# Refining an antibody against an SMI1/KNR4 family protein

The starting design is an antibody Fv modelled against an SMI1/KNR4 family protein from Gammaproteobacteria. Every structure and binding outcome here is a prediction, with no experiment behind it.

Target: MMYRELFEYPDNPASEEEIDHIKRWCGSFLPQDYLRFLRECNGAETPKGSASPDDSVVLWGAMESCELTEAYCYMDYIPRTLAIGSDGGGESIIFDRSQGETPDNWPIYRVPMGDLCLESMVLLAASFKEWREAGFPLKFENA

Starting design: VH: QITLKESGPTLVKPTQTLTLTCTVSGFSLTDYEVHWIRQPPGKALEWLGVIINLRGAEYNAAFMSRLTITKDNSKNQVVLTMNNMDPVDTATYYCARLDSLYLPLDYWGQGTLVTVSS VL: DIQMTQSPSSLSASVGDRVTITCKASQDIMKYLAWYQQKPGKAPKLLIYDASRRATGVPDRFSGSGYGTDFTFTISSLQPEDIATYFCQQHFSIYATFGQGTKLEIK

Modelled complex:
Amino acid sequence: MMYRELFEYPDNPASEEEIDHIKRWCGSFLPQDYLRFLRECNGAETPKGSASPDDSVVLWGAMESCELTEAYCYMDYIPRTLAIGSDGGGESIIFDRSQGETPDNWPIYRVPMGDLCLESMVLLAASFKEWREAGFPLKFENA
Amino acid sequence: QITLKESGPTLVKPTQTLTLTCTVSGFSLTDYEVHWIRQPPGKALEWLGVIINLRGAEYNAAFMSRLTITKDNSKNQVVLTMNNMDPVDTATYYCARLDSLYLPLDYWGQGTLVTVSS
Amino acid sequence: DIQMTQSPSSLSASVGDRVTITCKASQDIMKYLAWYQQKPGKAPKLLIYDASRRATGVPDRFSGSGYGTDFTFTISSLQPEDIATYFCQQHFSIYATFGQGTKLEIK
Repeated sequence: MMYRELFEYPDNPASEEEIDHIKRWCGSFLPQDYLRFLRECNGAETPKGSASPDDSVVLWGAMESCELTEAYCYMDYIPRTLAIGSDGGGESIIFDRSQGETPDNWPIYRVPMGDLCLESMVLLAASFKEWREAGFPLKFENA
Repeated sequence: QITLKESGPTLVKPTQTLTLTCTVSGFSLTDYEVHWIRQPPGKALEWLGVIINLRGAEYNAAFMSRLTITKDNSKNQVVLTMNNMDPVDTATYYCARLDSLYLPLDYWGQGTLVTVSS
Repeated sequence: DIQMTQSPSSLSASVGDRVTITCKASQDIMKYLAWYQQKPGKAPKLLIYDASRRATGVPDRFSGSGYGTDFTFTISSLQPEDIATYFCQQHFSIYATFGQGTKLEIK
């Protein structure tokens, strides 16, 4: 199965200009599995039922992620955030770029958009790769 | 069914403090941002601010010295307080919800007209 | 501060006419432009977001286009119930800003 086929409604691949932009914005390399996502999909939905029986997550593209993280003030309330999508029901999906020894270890959290703060973050996975391999859950059952 | 409704006084005197309440239903205030916008009679809409969490809000710089937005998640209420009202502050005041997926203001309250006069 | 300049400020057209309204942003806002309809005495209603996406339940005669700084809103065949003021709003930033509006009247 191709990587792109793990997602629904995938967008066109990110251009190299878009990839360079988000790398510069982050000031680092990106997680390798997330970089692959951008290069194959540049935005998509997770499979129906990944969050709950009829739910999915919308993942944003490279430009959307960095521009909206800045323009909607995420980093004023959760430093070193990269917001990458939403469940469409009020939860933002974010990387915490302040954790992990390398970008491959940036953990994935959800945070309610109406209560954007450190205390409201809920861990979903230790990395984007692990989150995807677990089926994009909106809970961390063994935390 | 998603609803927002503004309530509070419709007449205030110059220098008084305005307090308006937005009561919401059909969604949780922990999940969605609620913004305040006003419209002077016959004029353009002006964005006032948004509550981000229980401790923080973002404000239009033109109003930030007089404006406080707070909320009570358990009461489904967002409260606008604007000090030192002036006749130029006469406007219809709206609260509106920000869509979490695409980020437009997708649901608006009916609005409440506040008149500031002696 | 992102300023939105809308034109024309008013316009009069006949039922069945194609109507075009433009909106210009003072800086690049990518696709993040919304259009609202406001009927007299009513709250604004979202019609278009992301420059060209119709909100749920919005008739096909309403459309939008643009990217960057120049945006266009179109009613392909004007209907009597379309009497309203139409305005744009950038949703690129949490600090929302609005165009001054276009009052549409039917002859």

Numbering is sequential along each chain, and antibody residues are marked heavy or light. The heavy chain's first two CDR loops cover the target around Gly88 to Glu91 and Gly114 to Leu116, while its third reaches target Val58, Tyr72 and Ser86. The light chain lies along the target's helical stretch from Glu64 to Tyr72.

## Variant 1

The edits are heavy Leu98 to Thr and light Ile94 to Val. Both original residues rest on target Tyr72, and the isoleucine shares a backbone hydrogen bond with target Ala71. Due to these edits, the predicted interaction is severely undermined. No reliable pose emerges, so thinner packing around the tyrosine is only a possible cause.

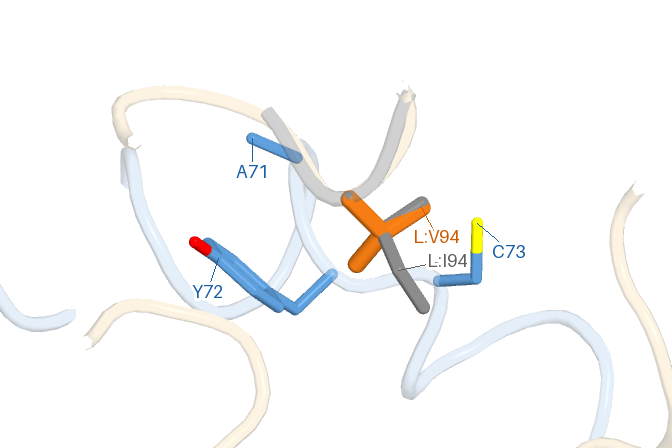
Light Ile94 to Val is overlaid on the earlier pose, with the old side chain gray, the new one orange and target Ala71, Tyr72 and Cys73 blue. Each close-up shows one of several predicted models, with close polar atoms joined by dashes; the discussion ignores those that don't recur across predictions.

## Variant 2

Heavy Leu54 to Phe changes a residue grazing target Asp115, and light Tyr32 to Asp replaces a ring lying on target Glu64 and Leu68. Swapped into the running best, the pair greatly impairs modelled binding. The antibody's placement is uncertain, though the aspartate might repel target Glu64.

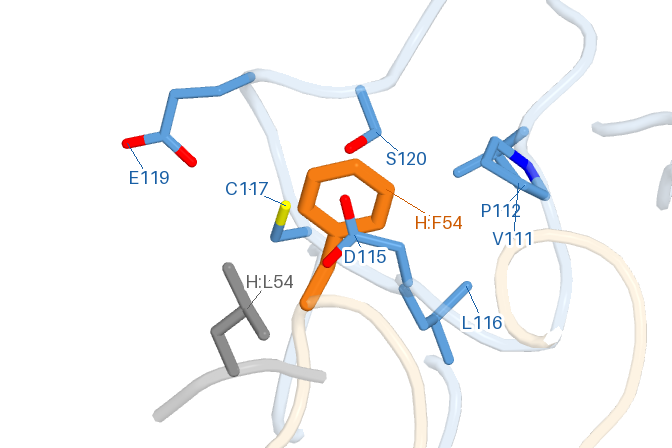
Heavy Leu54 to Phe is overlaid on the earlier pose near target Asp115, Leu116 and Cys117.

## Variant 3

The edits are heavy Asp31 to Tyr and heavy Glu33 to Leu. The aspartate touches target Gly90, bonds to Gly114 through its backbone and sits near the like-charged Glu91. The glutamate skims target Met113 and Gly114. The predicted effect is strongly favorable for binding, and this becomes the running best.

The tyrosine lies against target Gly90, Glu91 and Pro112, and the leucine against Met113. Elsewhere, target Glu45 gains a hydrogen bond with heavy Tyr102 and a salt bridge with light Arg53. Trading repulsion for packing probably helps, although neither edit can be credited alone.

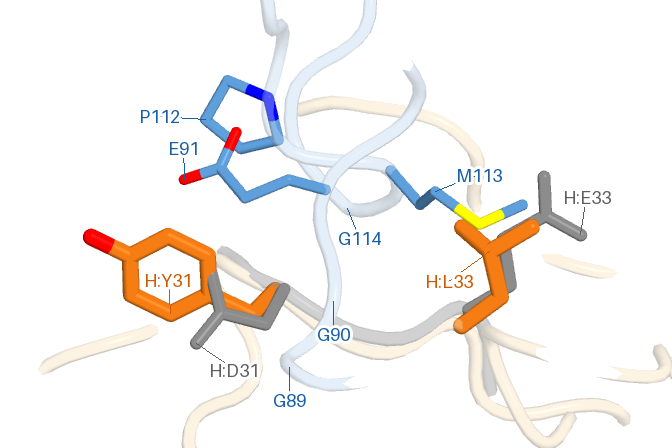
Heavy Asp31 to Tyr and heavy Glu33 to Leu appear with target Gly90, Glu91, Pro112 and Met113.

## Variant 4

Heavy Arg55 to Gly replaces the salt-bridge partner of target Glu119. Heavy Leu101 to Ala shortens a side chain touching target Val58 and Ser86 to Gly88. Following these edits, the complex shows essentially unchanged predicted binding, and neither is kept. The glycine makes no lasting contact, while the alanine retains target Val58 and bonds to Trp60 through its backbone. Neighboring gains may offset the losses.

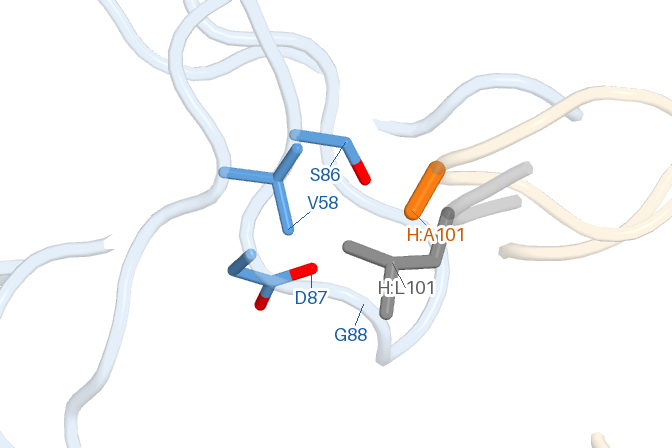
Heavy Leu101 to Ala is shown beside target Val58 and Ser86 to Gly88.

## Variant 5

Heavy Gly56 to Ala alters a residue brushing target Tyr77, and light Ser93 to Arg one hydrogen-bonded to the backbone of target Ala71. Versus the running best, this variant is predicted to bind worse. The new side chains pack against those same partners, but heavy Tyr102 and light Arg53 lose their bonds to target Glu45, which may explain the decline.

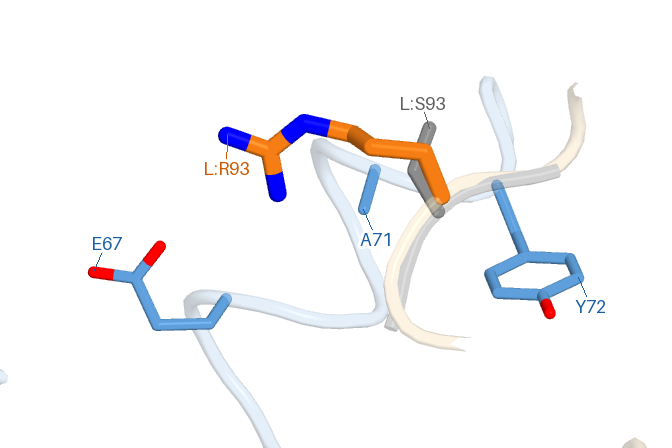
Light Ser93 to Arg appears with target Glu67, Ala71 and Tyr72.

## Variant 6

Heavy Tyr31 to Phe removes the hydroxyl from the ring on target Gly90, Glu91 and Pro112. Light Ser93 to Ile replaces the serine bonded to target Ala71. Due to these edits, the modelled interaction is greatly weakened. The phenylalanine keeps the ring's contacts, whereas the isoleucine only rests on the alanine, so the missing hydrogen bond is a plausible contributor.

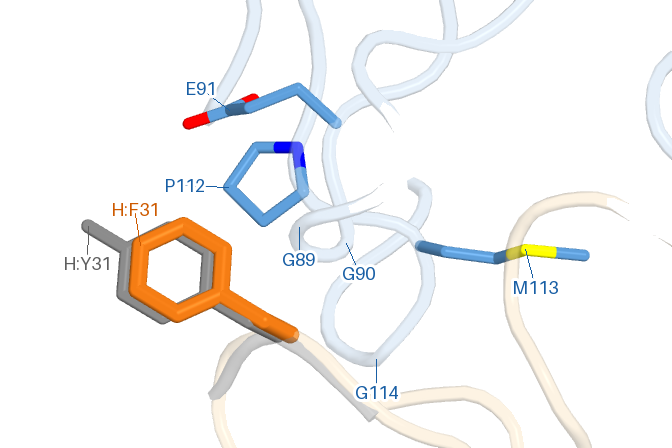
Heavy Tyr31 to Phe is shown against target Gly90, Glu91 and Pro112.

## Variant 7

The edits are light His91 to Phe, whose backbone bonds to target Tyr72, and light Ser93 to Val, beside target Ala71. Placed in the running best, they sharply impair predicted binding. The backbone bond survives, but valine offers only packing where serine made a hydrogen bond. This again suggests the hydroxyl matters, though the phenylalanine may contribute.

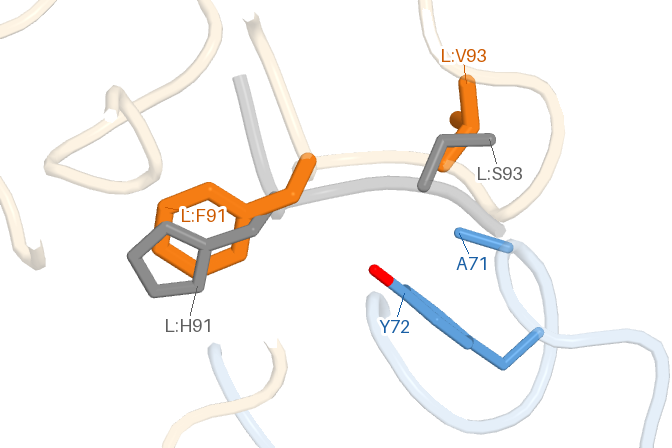
Light Ser93 to Val and light His91 to Phe appear with target Ala71 and Tyr72.

## Variant 8

Heavy Gly56 to Trp adds bulk at the edge of target Tyr77, and light Tyr32 to Ser removes the ring from target Glu64 and Leu68. The computed effect is strongly unfavorable for binding. The tryptophan meets target Tyr77, but the serine finds no stable partner. Lost helix packing is a likely cost, and crowding by the tryptophan may be another.

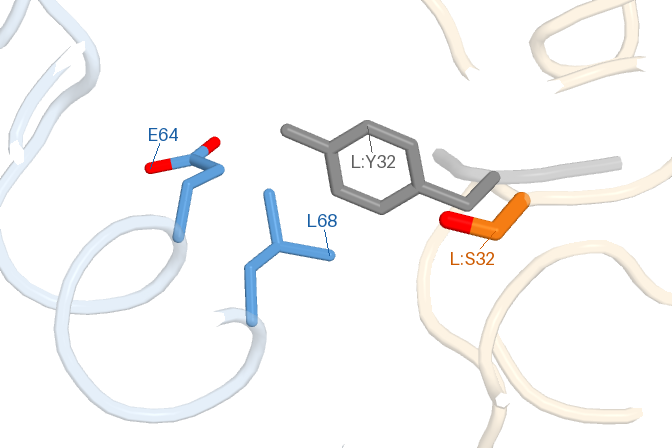
Light Tyr32 to Ser is shown with target Glu64 and Leu68.

## Variant 9

The edits are heavy Asn53 to Met and light Ile94 to Trp. The asparagine touches target Asp115 and bonds to the Leu116 backbone, while the isoleucine engages target Ala71 and Tyr72. Following these edits, the complex shows much poorer predicted binding. The methionine reaches target Tyr77 and Cys117, and the tryptophan Met113. Both positions lose their hydrogen bonds to the target's backbone, and the added packing apparently cannot compensate.

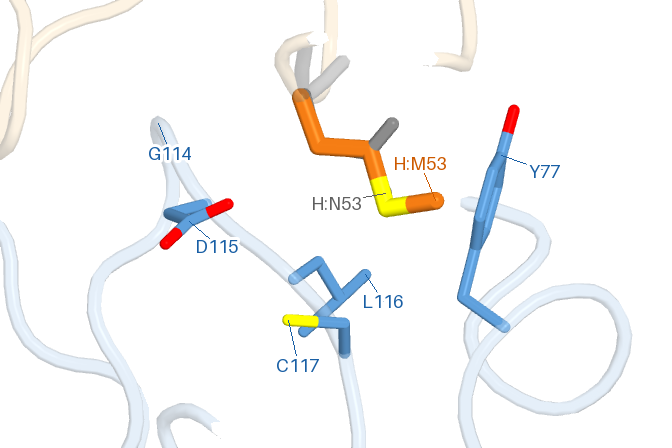
Heavy Asn53 to Met appears among target Tyr77, Asp115, Leu116 and Cys117.

## Variant 10

Heavy Thr30 to Ser trims a residue that touches target Pro112 and shares backbone bonds with Gly114 and Asp115. It comes with heavy Gly56 to Ala, near target Tyr77. Versus the running best, the variant is predicted to bind about equally well, and it is not kept. The serine holds only target Gly114, while the alanine leans on Tyr77, perhaps balancing the loss.

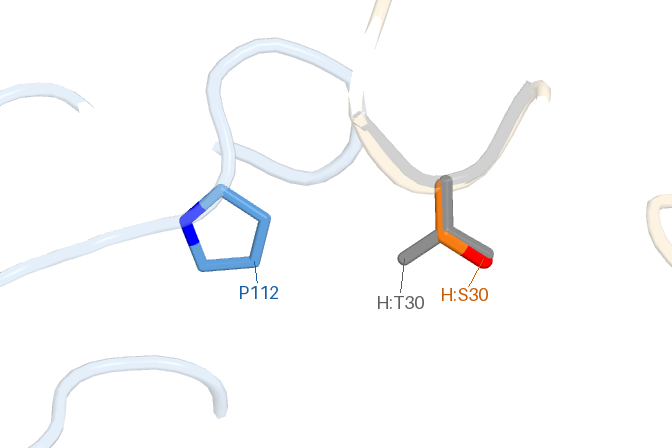
Heavy Thr30 to Ser is shown beside target Pro112.

## Variant 11

Light Tyr32 to Leu changes the residue on target Glu64 and Leu68, and light His91 to Tyr the one whose backbone bonds to target Tyr72. Due to this pair, the predicted interaction is undermined. The backbone bond persists, but leucine covers only target Leu68, suggesting that a broad ring spans this helix better.

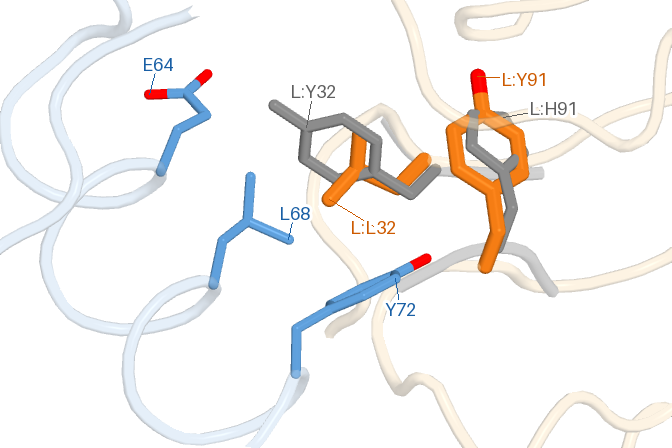
Light Tyr32 to Leu and light His91 to Tyr appear with target Glu64, Leu68 and Tyr72.

## Variant 12

Heavy Thr30 to Ser, at target Pro112, Gly114 and Asp115, now accompanies light Ser93 to Arg, at target Ala71. Swapped into the running best, they greatly impair modelled binding. The new serine keeps its backbone bonds but leaves the proline. The arginine bonds to target Tyr72 through its backbone, yet the hydrogen bond to Ala71 is gone. Since the heavy edit is tolerated in variant 10, the arginine is the likelier cause.

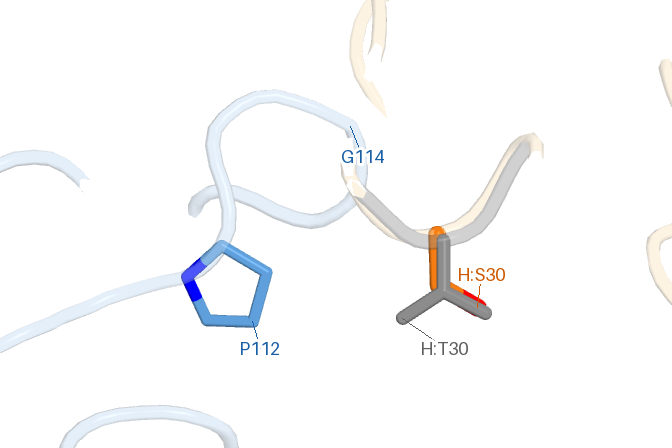
Heavy Thr30 to Ser is shown with target Pro112 and Gly114.

## Variant 13

The edits are heavy Tyr32 to Phe and heavy Ala57 to Gly. The tyrosine covers target Gly89 and Gly90 and bonds to the Gly88 backbone, while the alanine just reaches target Tyr77. The predicted effect is favorable for binding, and both edits join the running best.

The phenylalanine keeps the packing without the hydrogen bond, and the glycine's backbone now bonds to target Tyr77. Heavy Tyr31 and heavy Leu101 also gain backbone bonds, so the smaller residues may let the loops settle better.

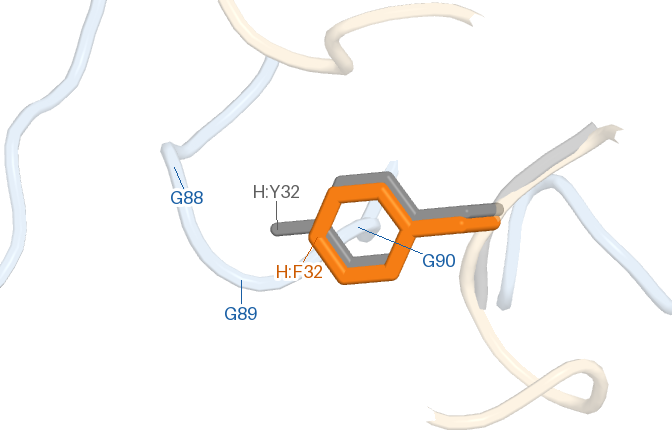
Heavy Tyr32 to Phe appears beside target Gly88, Gly89 and Gly90.

## Variant 14

Heavy Ser100 to Tyr enlarges a residue hydrogen-bonded to target Ser86, Asp87, Gly88 and Gly90. Light Arg53 to Lys changes the salt-bridge partner of target Glu45. Following these edits, the complex shows severely impaired predicted binding. The tyrosine keeps its bonds only to the glycines, and the lysine makes no steady contact. A crowded loop and the lost bridge could both contribute.

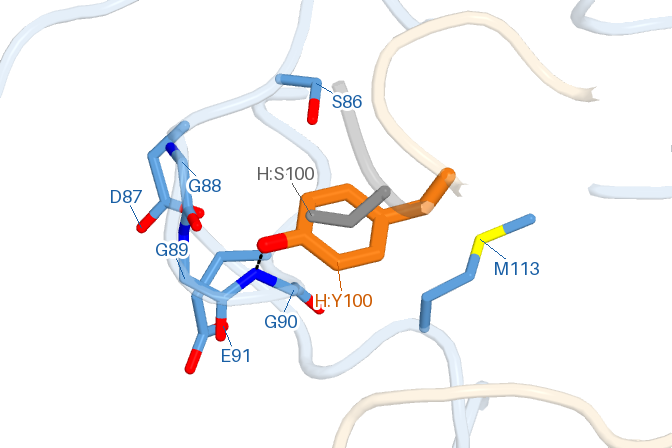
Heavy Ser100 to Tyr is shown with target Ser86 to Glu91 and Met113.

## Variant 15

Heavy Leu103 to Ile and light Tyr95 to Leu change residues resting on target Tyr72 and Cys73, respectively. Versus the running best, this variant is expected to bind worse. Neither replacement stays in contact, suggesting that shape and reach matter beyond hydrophobicity.

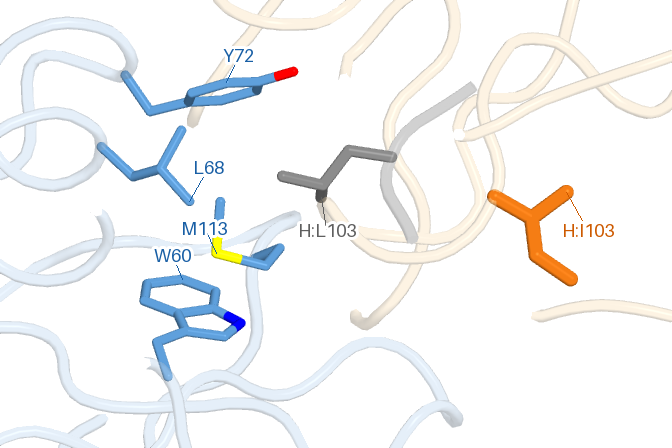
Heavy Leu103 to Ile appears among target Trp60, Leu68, Tyr72 and Met113.

## What the target wants

The best design overall is variant 13, predicted to bind far better than the start. It carries heavy Asp31 to Tyr, heavy Tyr32 to Phe, heavy Glu33 to Leu and heavy Ala57 to Gly.

Final design: VH: QITLKESGPTLVKPTQTLTLTCTVSGFSLTYFLVHWIRQPPGKALEWLGVIINLRGGEYNAAFMSRLTITKDNSKNQVVLTMNNMDPVDTATYYCARLDSLYLPLDYWGQGTLVTVSS VL: DIQMTQSPSSLSASVGDRVTITCKASQDIMKYLAWYQQKPGKAPKLLIYDASRRATGVPDRFSGSGYGTDFTFTISSLQPEDIATYFCQQHFSIYATFGQGTKLEIK

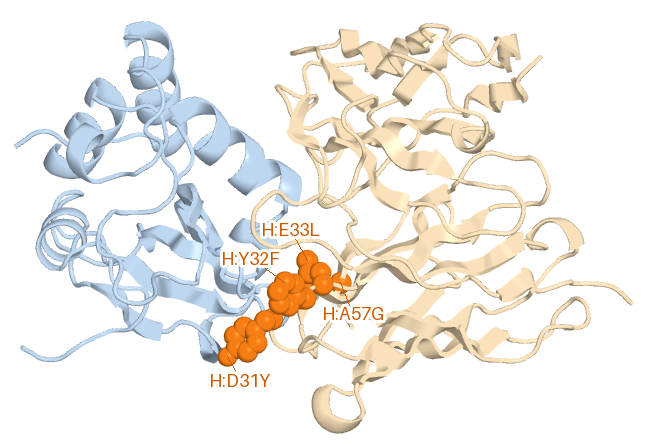
The final complex shows the target in pale blue, the antibody in pale orange and the changed side chains as orange spheres.

Because the edits come in pairs, preferences at single positions are inferences. The predictions favor uncharged packing against target Gly89 to Glu91, Pro112 and Met113, with aromatic rings at heavy 31 and 32 and leucine at heavy 33. They also favor glycine at heavy 57, beside target Tyr77.

Where the target's backbone is exposed, they favor compact hydrogen-bonding side chains: heavy Asn53, heavy Ser100 and light Ser93. Along target Glu64 to Cys73, they favor keeping light Tyr32, light Ile94, light Tyr95 and heavy Leu103, while light Arg53 pairs with target Glu45. They argue against acidic residues near target Glu91, bulky replacements for the compact polar residues, and trimming the side chains that cover the helix.